# A nanobody against a bacterial ferritin/DPS domain protein

A binder at this site had to handle charge and hydrophobic surface side by side. The target, a bacterial ferritin/DPS domain-containing protein, presented helices on which glutamates lay close to leucine, isoleucine and methionine, with a loop alongside. Covering such a surface can bury nonpolar side chains, but it also strips water from carboxylates, which then need other partners.

Target sequence: MKPIACDLPYPMLDNLVADVRTGQILSFAYATVNGELTAVLQYAYQNFLLQTADEQTAEILMGISMTEMHHFKLLGTTMYKLGVTPTVTQRPGGNVPYNSGCVSQSTNIQKMLMDDLKSELNAIAEYKKMLMVMRNEQVEALVERIILDEQLHVETLKQLMTSAKSN

Starting nanobody: QVKLQQSGGGLVQPGGSLRLSCAASESPPGLNRMGWYRQAPGNQRELVATIISFIIDMYADSVKGRFTISRDNAKNTVYLQMNNLEPGDTAVYYCNLRIRTPNGGYTHYWGQGTQVTVSS

A model of the two together, with the target as the first chain:
């Protein structure tokens, strides 16, 4: 199983100084409804449903899930180093726990891919907003690297949608 | 050391257009971010537009829809197309290149600056 990620290293964020504001900004991509945890679960779910019907698509979607898990780890680790406890809540600082209602659980492959594409475009838009307001260059480097993977996911999904139409 | 050479700029009437260019002396390695900042007298330098790794463009709200960042890989050059210019766009424009260092930070390179003046 091969992760779907750009062939570039992620930044090493050694020696981060506490920066709660930056950690709170990152938390918007962590376990929110449209965050990385939702992406992990959604792509994994789709893999489970498609393993026999479309093994090639299933493997690609799991490869994306693996990359999103790595993003989830990077965000959670970085948030904690910045002074923000990475609790799994739908809203930063809120009391609404994460639950399966965040995850698209369609059984139709066309709907799966459309939901995925929308989620990836939303994720890119959210990360761009973070970069416009973030004032921590070390953490900006992480976000900039993550966005490249999300753009690769958009391109991958468009290719899958084209192939699905031809079949 | 990468050198950034800017060109373009000048005086233009409101509603006019200008195109800024920034040529890097060598191809930027790996993950990099090029962008344009501007600084009017008495103000802090502010981000105008940036492009991450030649793929992902971003714009300040004040210039969205009017400015376009682009690049030519063969020439190692980034461009800023500025349309429908307003007096508030008057500033010195600086090209910036960020290259990731091995130890996790960035090295910044700056162009020399070019004046853009929007005046009737």
């Amino acid at each position: 199983m091969k992760p779907i990620a750009c062939d570039l290293p992620y930044p090493m964020l050694d020696n981060l100084v506490a920066d709660v504001r930056t950690g709170q900004i990152l938390s918007f991509a962590y376990a929110t409804v449209n965050g990385e945890l939702t992406a992990v679960l959604q792509y994994a779910y789709q893999n489970f449903l498609l393993q026999t019907a479309d093994e090639q698509t299933a493997e690609i979607l799991m490869g994306i899930s693996m990359t999103e898990m790595h993003h989830f780890k990077l965000l959670g680790t970085t948030m904690y180093k910045l002074g923000v406890t990475p609790t799994v809540t739908q809203r930063p600082g809120g009391n609404v726990p994460y639950n399966s209602g965040c995850v698209s659980q369609s059984t139709n492959i066309q709907k799966m891919l459309m939901d995925d594409l929308k989620s990836e475009l939303n994720a890119i838009a959210e990360y761009k907003k973070m970069l416009m307001v973030m004032r921590n260059e070390q953490v900006e480097a992480l976000v900039e690297r993550i966005i490249l993977d999300e753009q690769l996911h958009v391109e991958t999904l468009k290719q899958l949608m084209t192939s699905a139409k031809s079949n | 050391q990468v050198k950034l050479q800017q060109s373009g700029g000048g005086l233009v009437q409101p509603g006019g257009s200008l195109r800024l260019s920034c040529a890097a002396s060598e191809s930027p390695p790996g993950l990099n971010r090029m962008g344009w900042y501007r600084q009017a007298p008495g103000n802090q330098r502010e981000l105008v537009a940036t492009i991450i790794s030649f793929i992902i463009d971003m714009y300040a709200d004040s210039v969205k829809g009017r400015f376009t960042i682009s690049r030519d890989n063969a020439k190692n050059t980034v461009y800023l197309q500025m349309n429908n210019l307003e007096p508030g766009d008057t500033a010195v424009y600086y090209c910036n290149l960020r290259i990731r260092t091995p130890n996790g930070g960035y090295t910044h390179y700056w162009g020399q600056g070019t004046q853009v003046t929007v005046s009737s």

All structures and outcomes here are model-based predictions, and none was tested experimentally. Residues are numbered sequentially along each chain, without an antibody numbering scheme. In each round a script made changes to the best design so far, called the template.

## The glutamate patch and its edge

Round 1 combined D57N, Y59S and R98H. In CDR2, D57 had made a backbone hydrogen bond to target K128 and Y59 had grazed target M132, while R98 in CDR3 had formed salt bridges with target E137 and E140. Predicted affinity fell far below the template's. No reliable binding pose emerged. Histidine is shorter than arginine and mostly uncharged, so it may have failed the glutamates, though the other changes could also have been responsible.

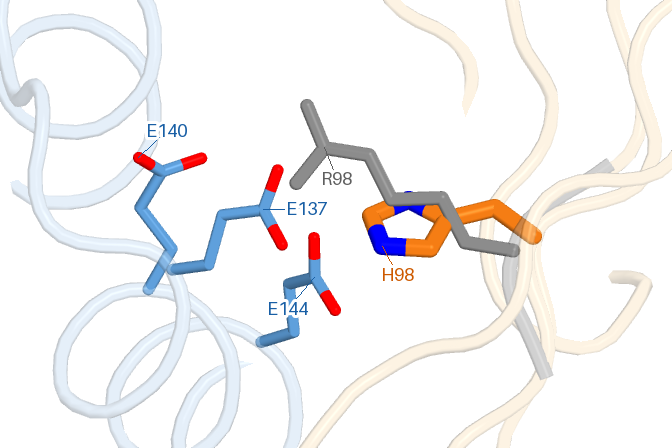
R98H is shown near target E137, E140 and E144, with the old side chain gray, the new one orange and target residues blue. Each close-up shows one of several predicted models, with close polar atoms joined by dashes; the text goes by what most predictions agree on, which may be fewer bonds.

Round 2 made I52L alone, at a CDR2 residue that had rested against target E144. The predicted call was better, and this became the template. L52 still lay against E144, while binder L31 lost contact with target R145 and binder R100 with target P11. The contacts did not explain the gain.

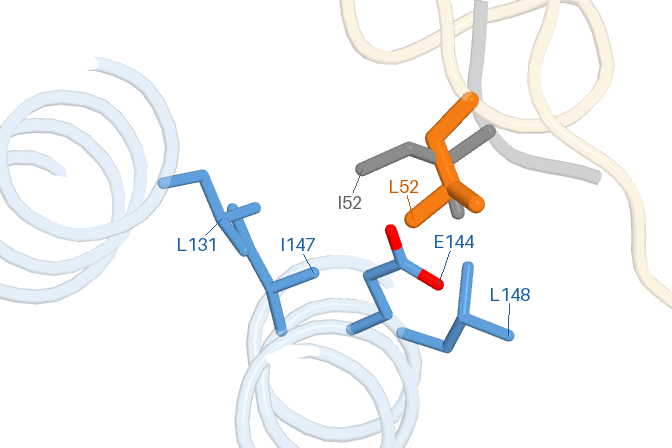
I52L is shown among target L131, E144, I147 and L148.

Round 3 tried Y106V in CDR3, where the tyrosine had packed against target E137 and A141 and hydrogen-bonded to E144. The change was judged likely to be neutral for binding, and the template stayed. Valine only brushed E137, and binder H108 lost its hydrogen bond to that residue. However, binder R100 gained a salt bridge with E144 and a hydrogen bond to the E137 backbone, and binder L31 reached E144. The arginine may have compensated for the missing tyrosine.

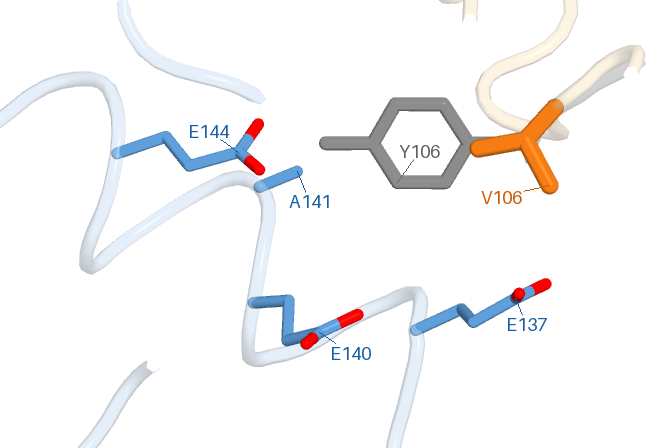
Y106V is shown with target E137, E140, A141 and E144.

## Position 52 and the CDR3 loop

Round 4 paired the reversion L52I with G105Y. L52 had packed against target E144, and G105 had had no lasting contact. As a result of the pair, predicted affinity decreased, and neither was kept. I52 held the E144 contact, Y105 just reached target N15, and binder R100 returned to target P11. Binder Y106 lost its hydrogen bond to E144, which may have contributed, as may undoing round 2.

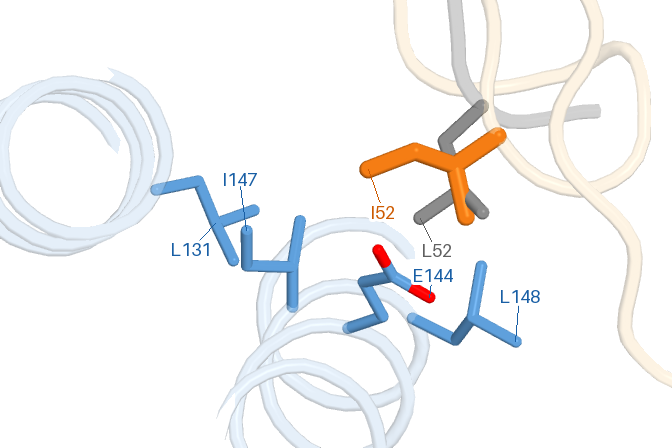
L52I is shown beside target L131, E144, I147 and L148.

Round 5 repeated L52I and G105Y and added R100L, replacing an arginine that had lain against target A141. Modelled affinity rose above the template's, and all three changes were carried forward. L100 packed against target P11, Y105 settled on target Q138, and binder L31 regained target R145, although binder Y106 left E137. Only R100L separated this design from round 4, so it made the difference in this background. Leucine probably suited the nonpolar proline ring better than a long, charged side chain did.

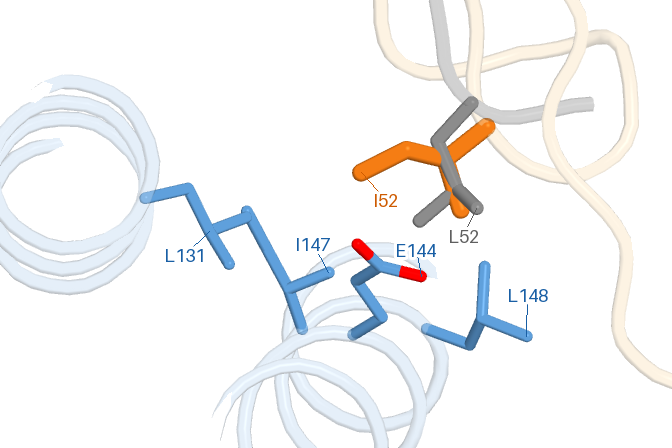
L52I is shown in this variant with target L131, E144, I147 and L148.

## CDR2 on the helices, CDR3 by the target loop

Round 6 introduced S53W, I56H and Y59S, all in CDR2. S53 had contacted target L148, I56 had nestled against target K128, I147 and Q151, and Y59 had skimmed target M132. The predicted call was far worse, and the set was dropped. The model could not place the binder with confidence. Tryptophan may have been too bulky, or histidine too polar for the isoleucine's seat, but the effects could not be separated.

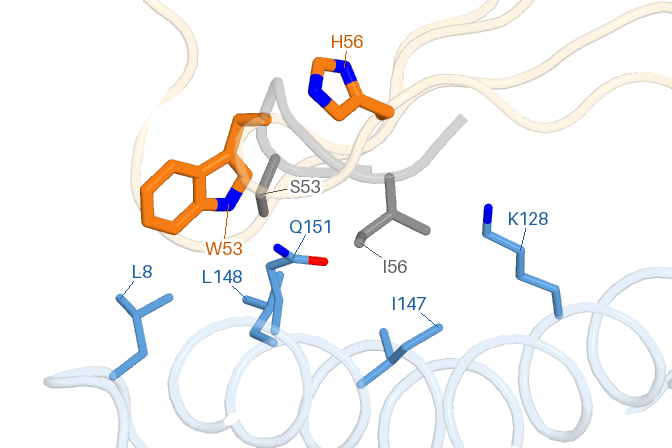
I56H and S53W are shown near target L8, K128, I147, L148 and Q151, with the variant laid onto the earlier design's pose.

Round 7 joined S53Q with G104R. The serine had sat against target L148, and the CDR3 glycine had lightly touched target M12 and Q138. Binding was expected to be about the same, so the template stood. Q53 kept L148 and R104 packed against M12. Binder Y105 left Q138, and binder Y106 traded packing on target E144 for E137, so gains and losses may have cancelled.

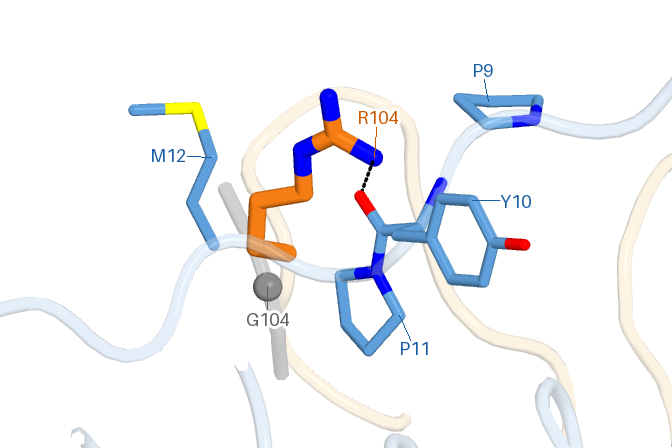
G104R is shown beside target P9, Y10, P11 and M12.

## The charged contacts and their neighbors

Round 8 made S53D and R98K. S53 had contacted target L148, and R98 by then bridged target E137, E140 and E144. With these changes, computed affinity dropped sharply, and both were discarded. D53 hardly reached L148, K98 kept E140 and E144 but lost E137, and binder Y106 stopped packing on E144. Lysine preserves the charge but lacks arginine's broad hydrogen-bonding head, and aspartate is a poor neighbor for leucine. Either could have been costly.

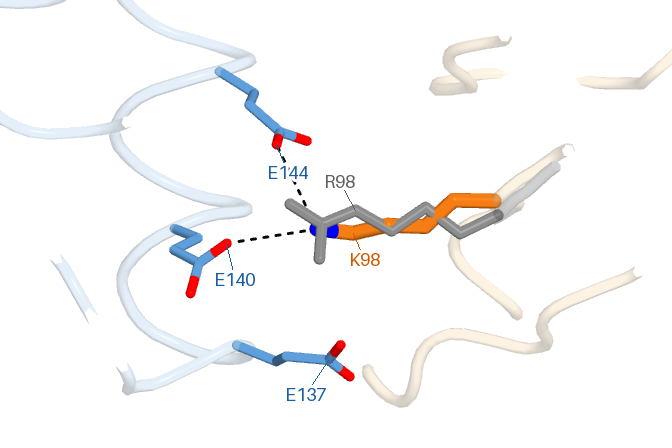
R98K is shown facing target E137, E140 and E144.

Round 9 brought together R33T, L100I and G104L. R33 in CDR1 had formed salt bridges with target E140 and E144, L100 had rested on target P11, and G104 had grazed target M12 and Q138. Predicted affinity was greatly lowered, and the template was retained. There was no trustworthy pose to inspect. Removing a positive charge from the glutamate patch was a plausible cause, though the CDR3 changes may have contributed.

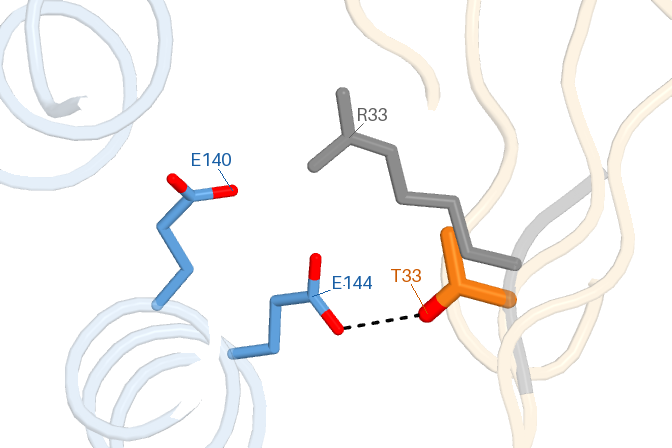
R33T is shown with target E140 and E144.

Round 10 tried S53Q with T107V. S53 had packed against target L148, while T107 in CDR3 had made no persistent contact. The predicted call was better, and both changes entered the template. Q53 remained on L148 and V107 stayed off the target, so the contacts offered no explanation. Glutamine might have covered the leucine more fully, or valine might have steadied CDR3, but neither was tried alone.

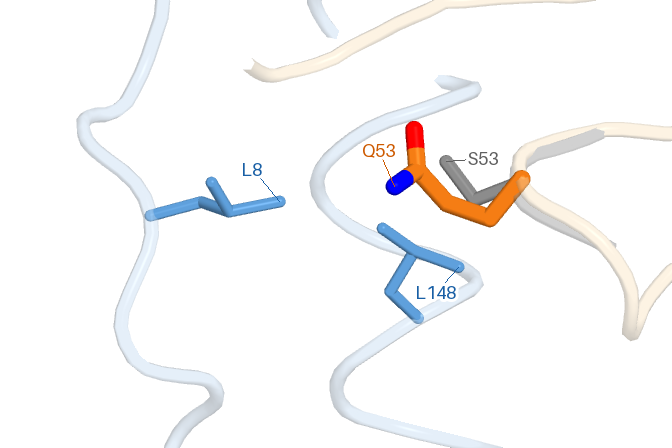
S53Q is shown next to target L8 and L148.

Round 11 combined M58Q, R98V and G104E. M58 in CDR2 had lain across target K128, L131 and M132, R98 had paired with target E137, E140 and E144, and G104 had brushed target M12 and Q138. The set was predicted to be highly detrimental and was not kept. No dependable pose resulted. It had put a polar amide on a hydrophobic patch, removed a positive charge and added a negative one near an acidic surface, any of which might have hurt.

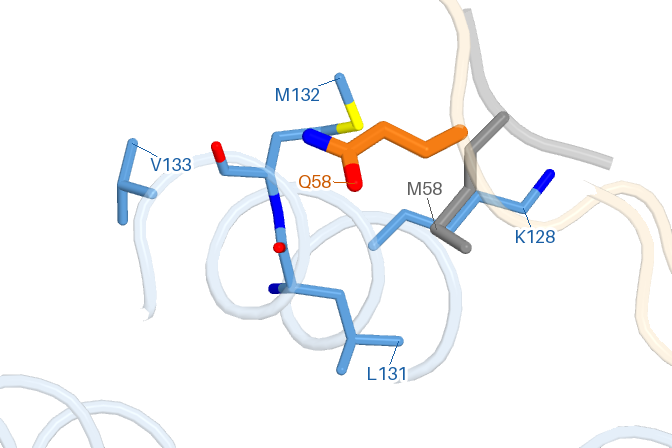
M58Q is shown near target K128, L131, M132 and V133, with the variant laid onto the earlier design's pose.

## The K128–Q151 surface and the rim

Round 12 made D57E and G104R. D57 had held target K128 through both a backbone hydrogen bond and a salt bridge, and G104 had made glancing contact with target M12 and Q138. As a result, expected affinity decreased, and the template was unchanged. E57 kept the hydrogen bond but lost the salt bridge, while R104 packed on M12 and paired with target D14. Binder I55, Y105 and Y106 lost packing on target Q151, Q138 and E144 respectively, though Y106 gained E137. The new ion pair at the rim apparently did not repay those losses.

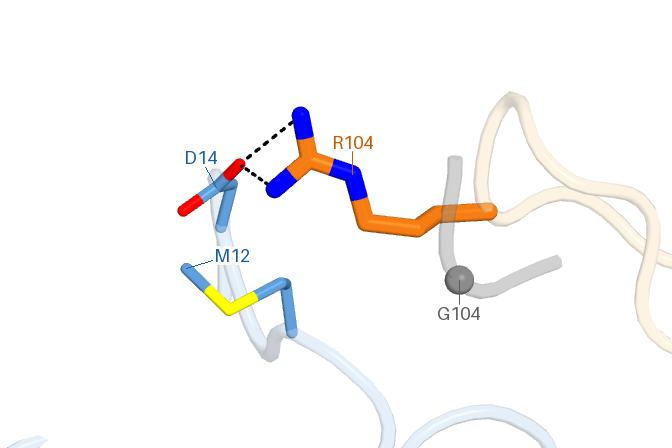
G104R is shown with target M12 and D14.

Round 13 tested I55L alone, at a CDR2 residue that had packed against target Q151. Predicted affinity was neither clearly raised nor lowered, so isoleucine stayed. L55 only skimmed target Q151 and E155, suggesting that close packing there mattered little.

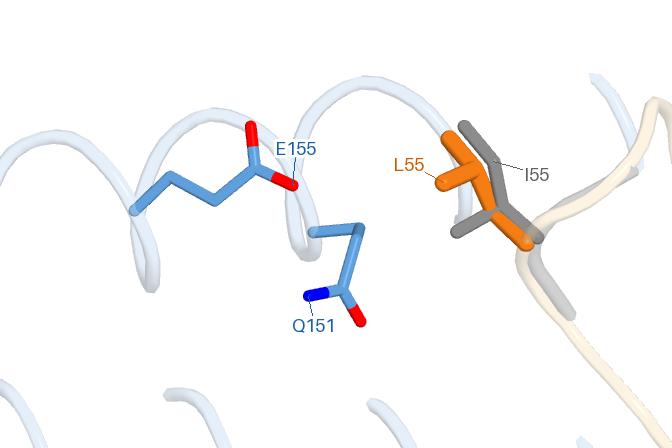
I55L is shown beside target Q151 and E155.

Round 14 combined I56P, Y59A and R98K. I56 had contacted target K128, I147 and Q151, Y59 had grazed target M132, and R98 had bridged target E137, E140 and E144. The predicted call was far worse, and nothing was carried forward. The binder's placement was uncertain. Proline could have distorted CDR2, but positions 59 and 98 had also been changed in earlier poorly ranked designs, so no single cause stood out.

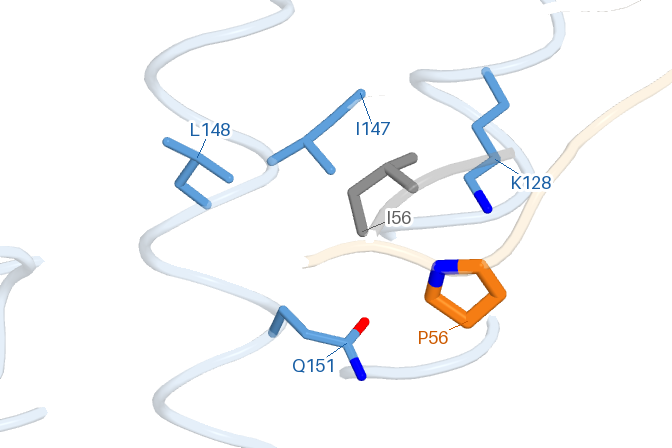
I56P is shown among target K128, I147, L148 and Q151.

Round 15 paired G104R with Y106V. G104 had barely reached target M12 and Q138, while Y106 had packed on target A141 and E144 and hydrogen-bonded to E144. The pair was judged likely to be very detrimental to binding and was set aside. R104 spread over target P9, P11 and M12 and hydrogen-bonded to the backbone of target Y10, while V106 only grazed A141. Binder L31, R33 and R98 gained packing, but binder I55 lost target Q151, binder I56 left target K128, and binder D57 lost its salt bridge. The binder seemed to have shifted at CDR2's expense. Unlike in round 3, it also had no R100 to stand in for the tyrosine.

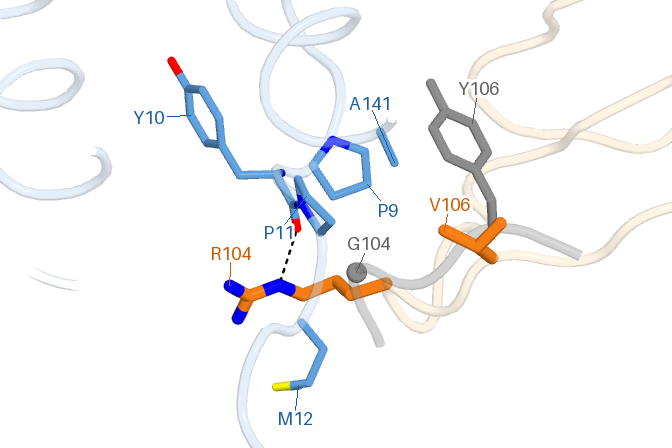
G104R and Y106V are shown with target P9, Y10, P11, M12 and A141, with the old binder laid onto the new pose.

Round 16 made L31F alone, where the CDR1 leucine had rested against target R145. As a result, predicted affinity decreased steeply, and leucine was retained. F31 contacted target E144, R145 and L148, and binder Q53 reached target L8. However, binder R33 lost its salt bridge with target E140, and binder I56 came away from target K128. The larger ring probably pushed the binder out of register.

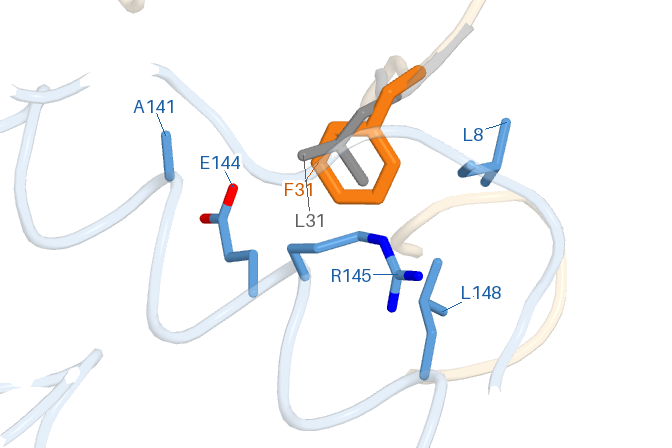
L31F is shown among target L8, A141, E144, R145 and L148.

## What this target wants from a binder

The best design was that of round 10, which differed from the start by S53Q, R100L, G105Y and T107V. It was predicted to bind far better than the start, with a confidently modelled interface.

Final nanobody: QVKLQQSGGGLVQPGGSLRLSCAASESPPGLNRMGWYRQAPGNQRELVATIIQFIIDMYADSVKGRFTISRDNAKNTVYLQMNNLEPGDTAVYYCNLRILTPNGYYVHYWGQGTQVTVSS

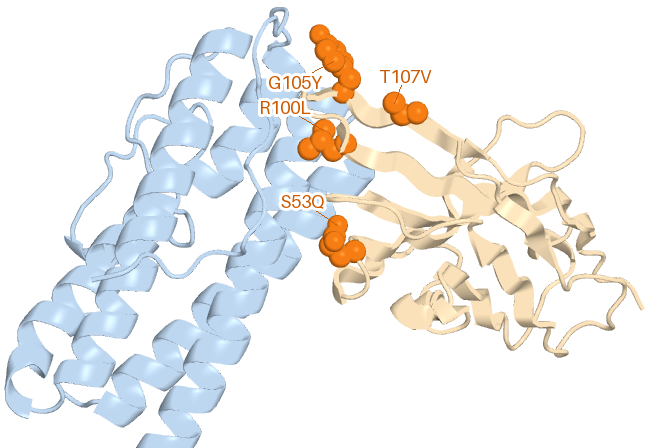
The whole final complex is shown with the target pale blue, the binder pale orange and the side chains that differ from the start as orange spheres.

The predictions favored arginines at binder positions 33 and 98 facing the target's E137, E140 and E144 patch, supported by hydrogen bonds from binder Y106 and H108. Around that center they favored moderately sized hydrophobic side chains: binder I56 against target K128 and I147, M58 against target L131 and M132, L47 against target M132, L31 against target R145, and L100 against target P11. Binder D57 paired with target K128. Binder Q53, Y105 and V107 belonged to the best design but were never assessed alone, and position 55 accepted either isoleucine or leucine.

The clearest thing to avoid was an aromatic ring as large as phenylalanine at position 31. Every design that replaced binder R33, I56, D57, M58, Y59 or R98 also fared worse, although always alongside other changes, and no design with a larger residue at 104 improved on its template. Overall, the predictions favored preserving the central salt bridges and CDR2 packing over adding contacts at the rim.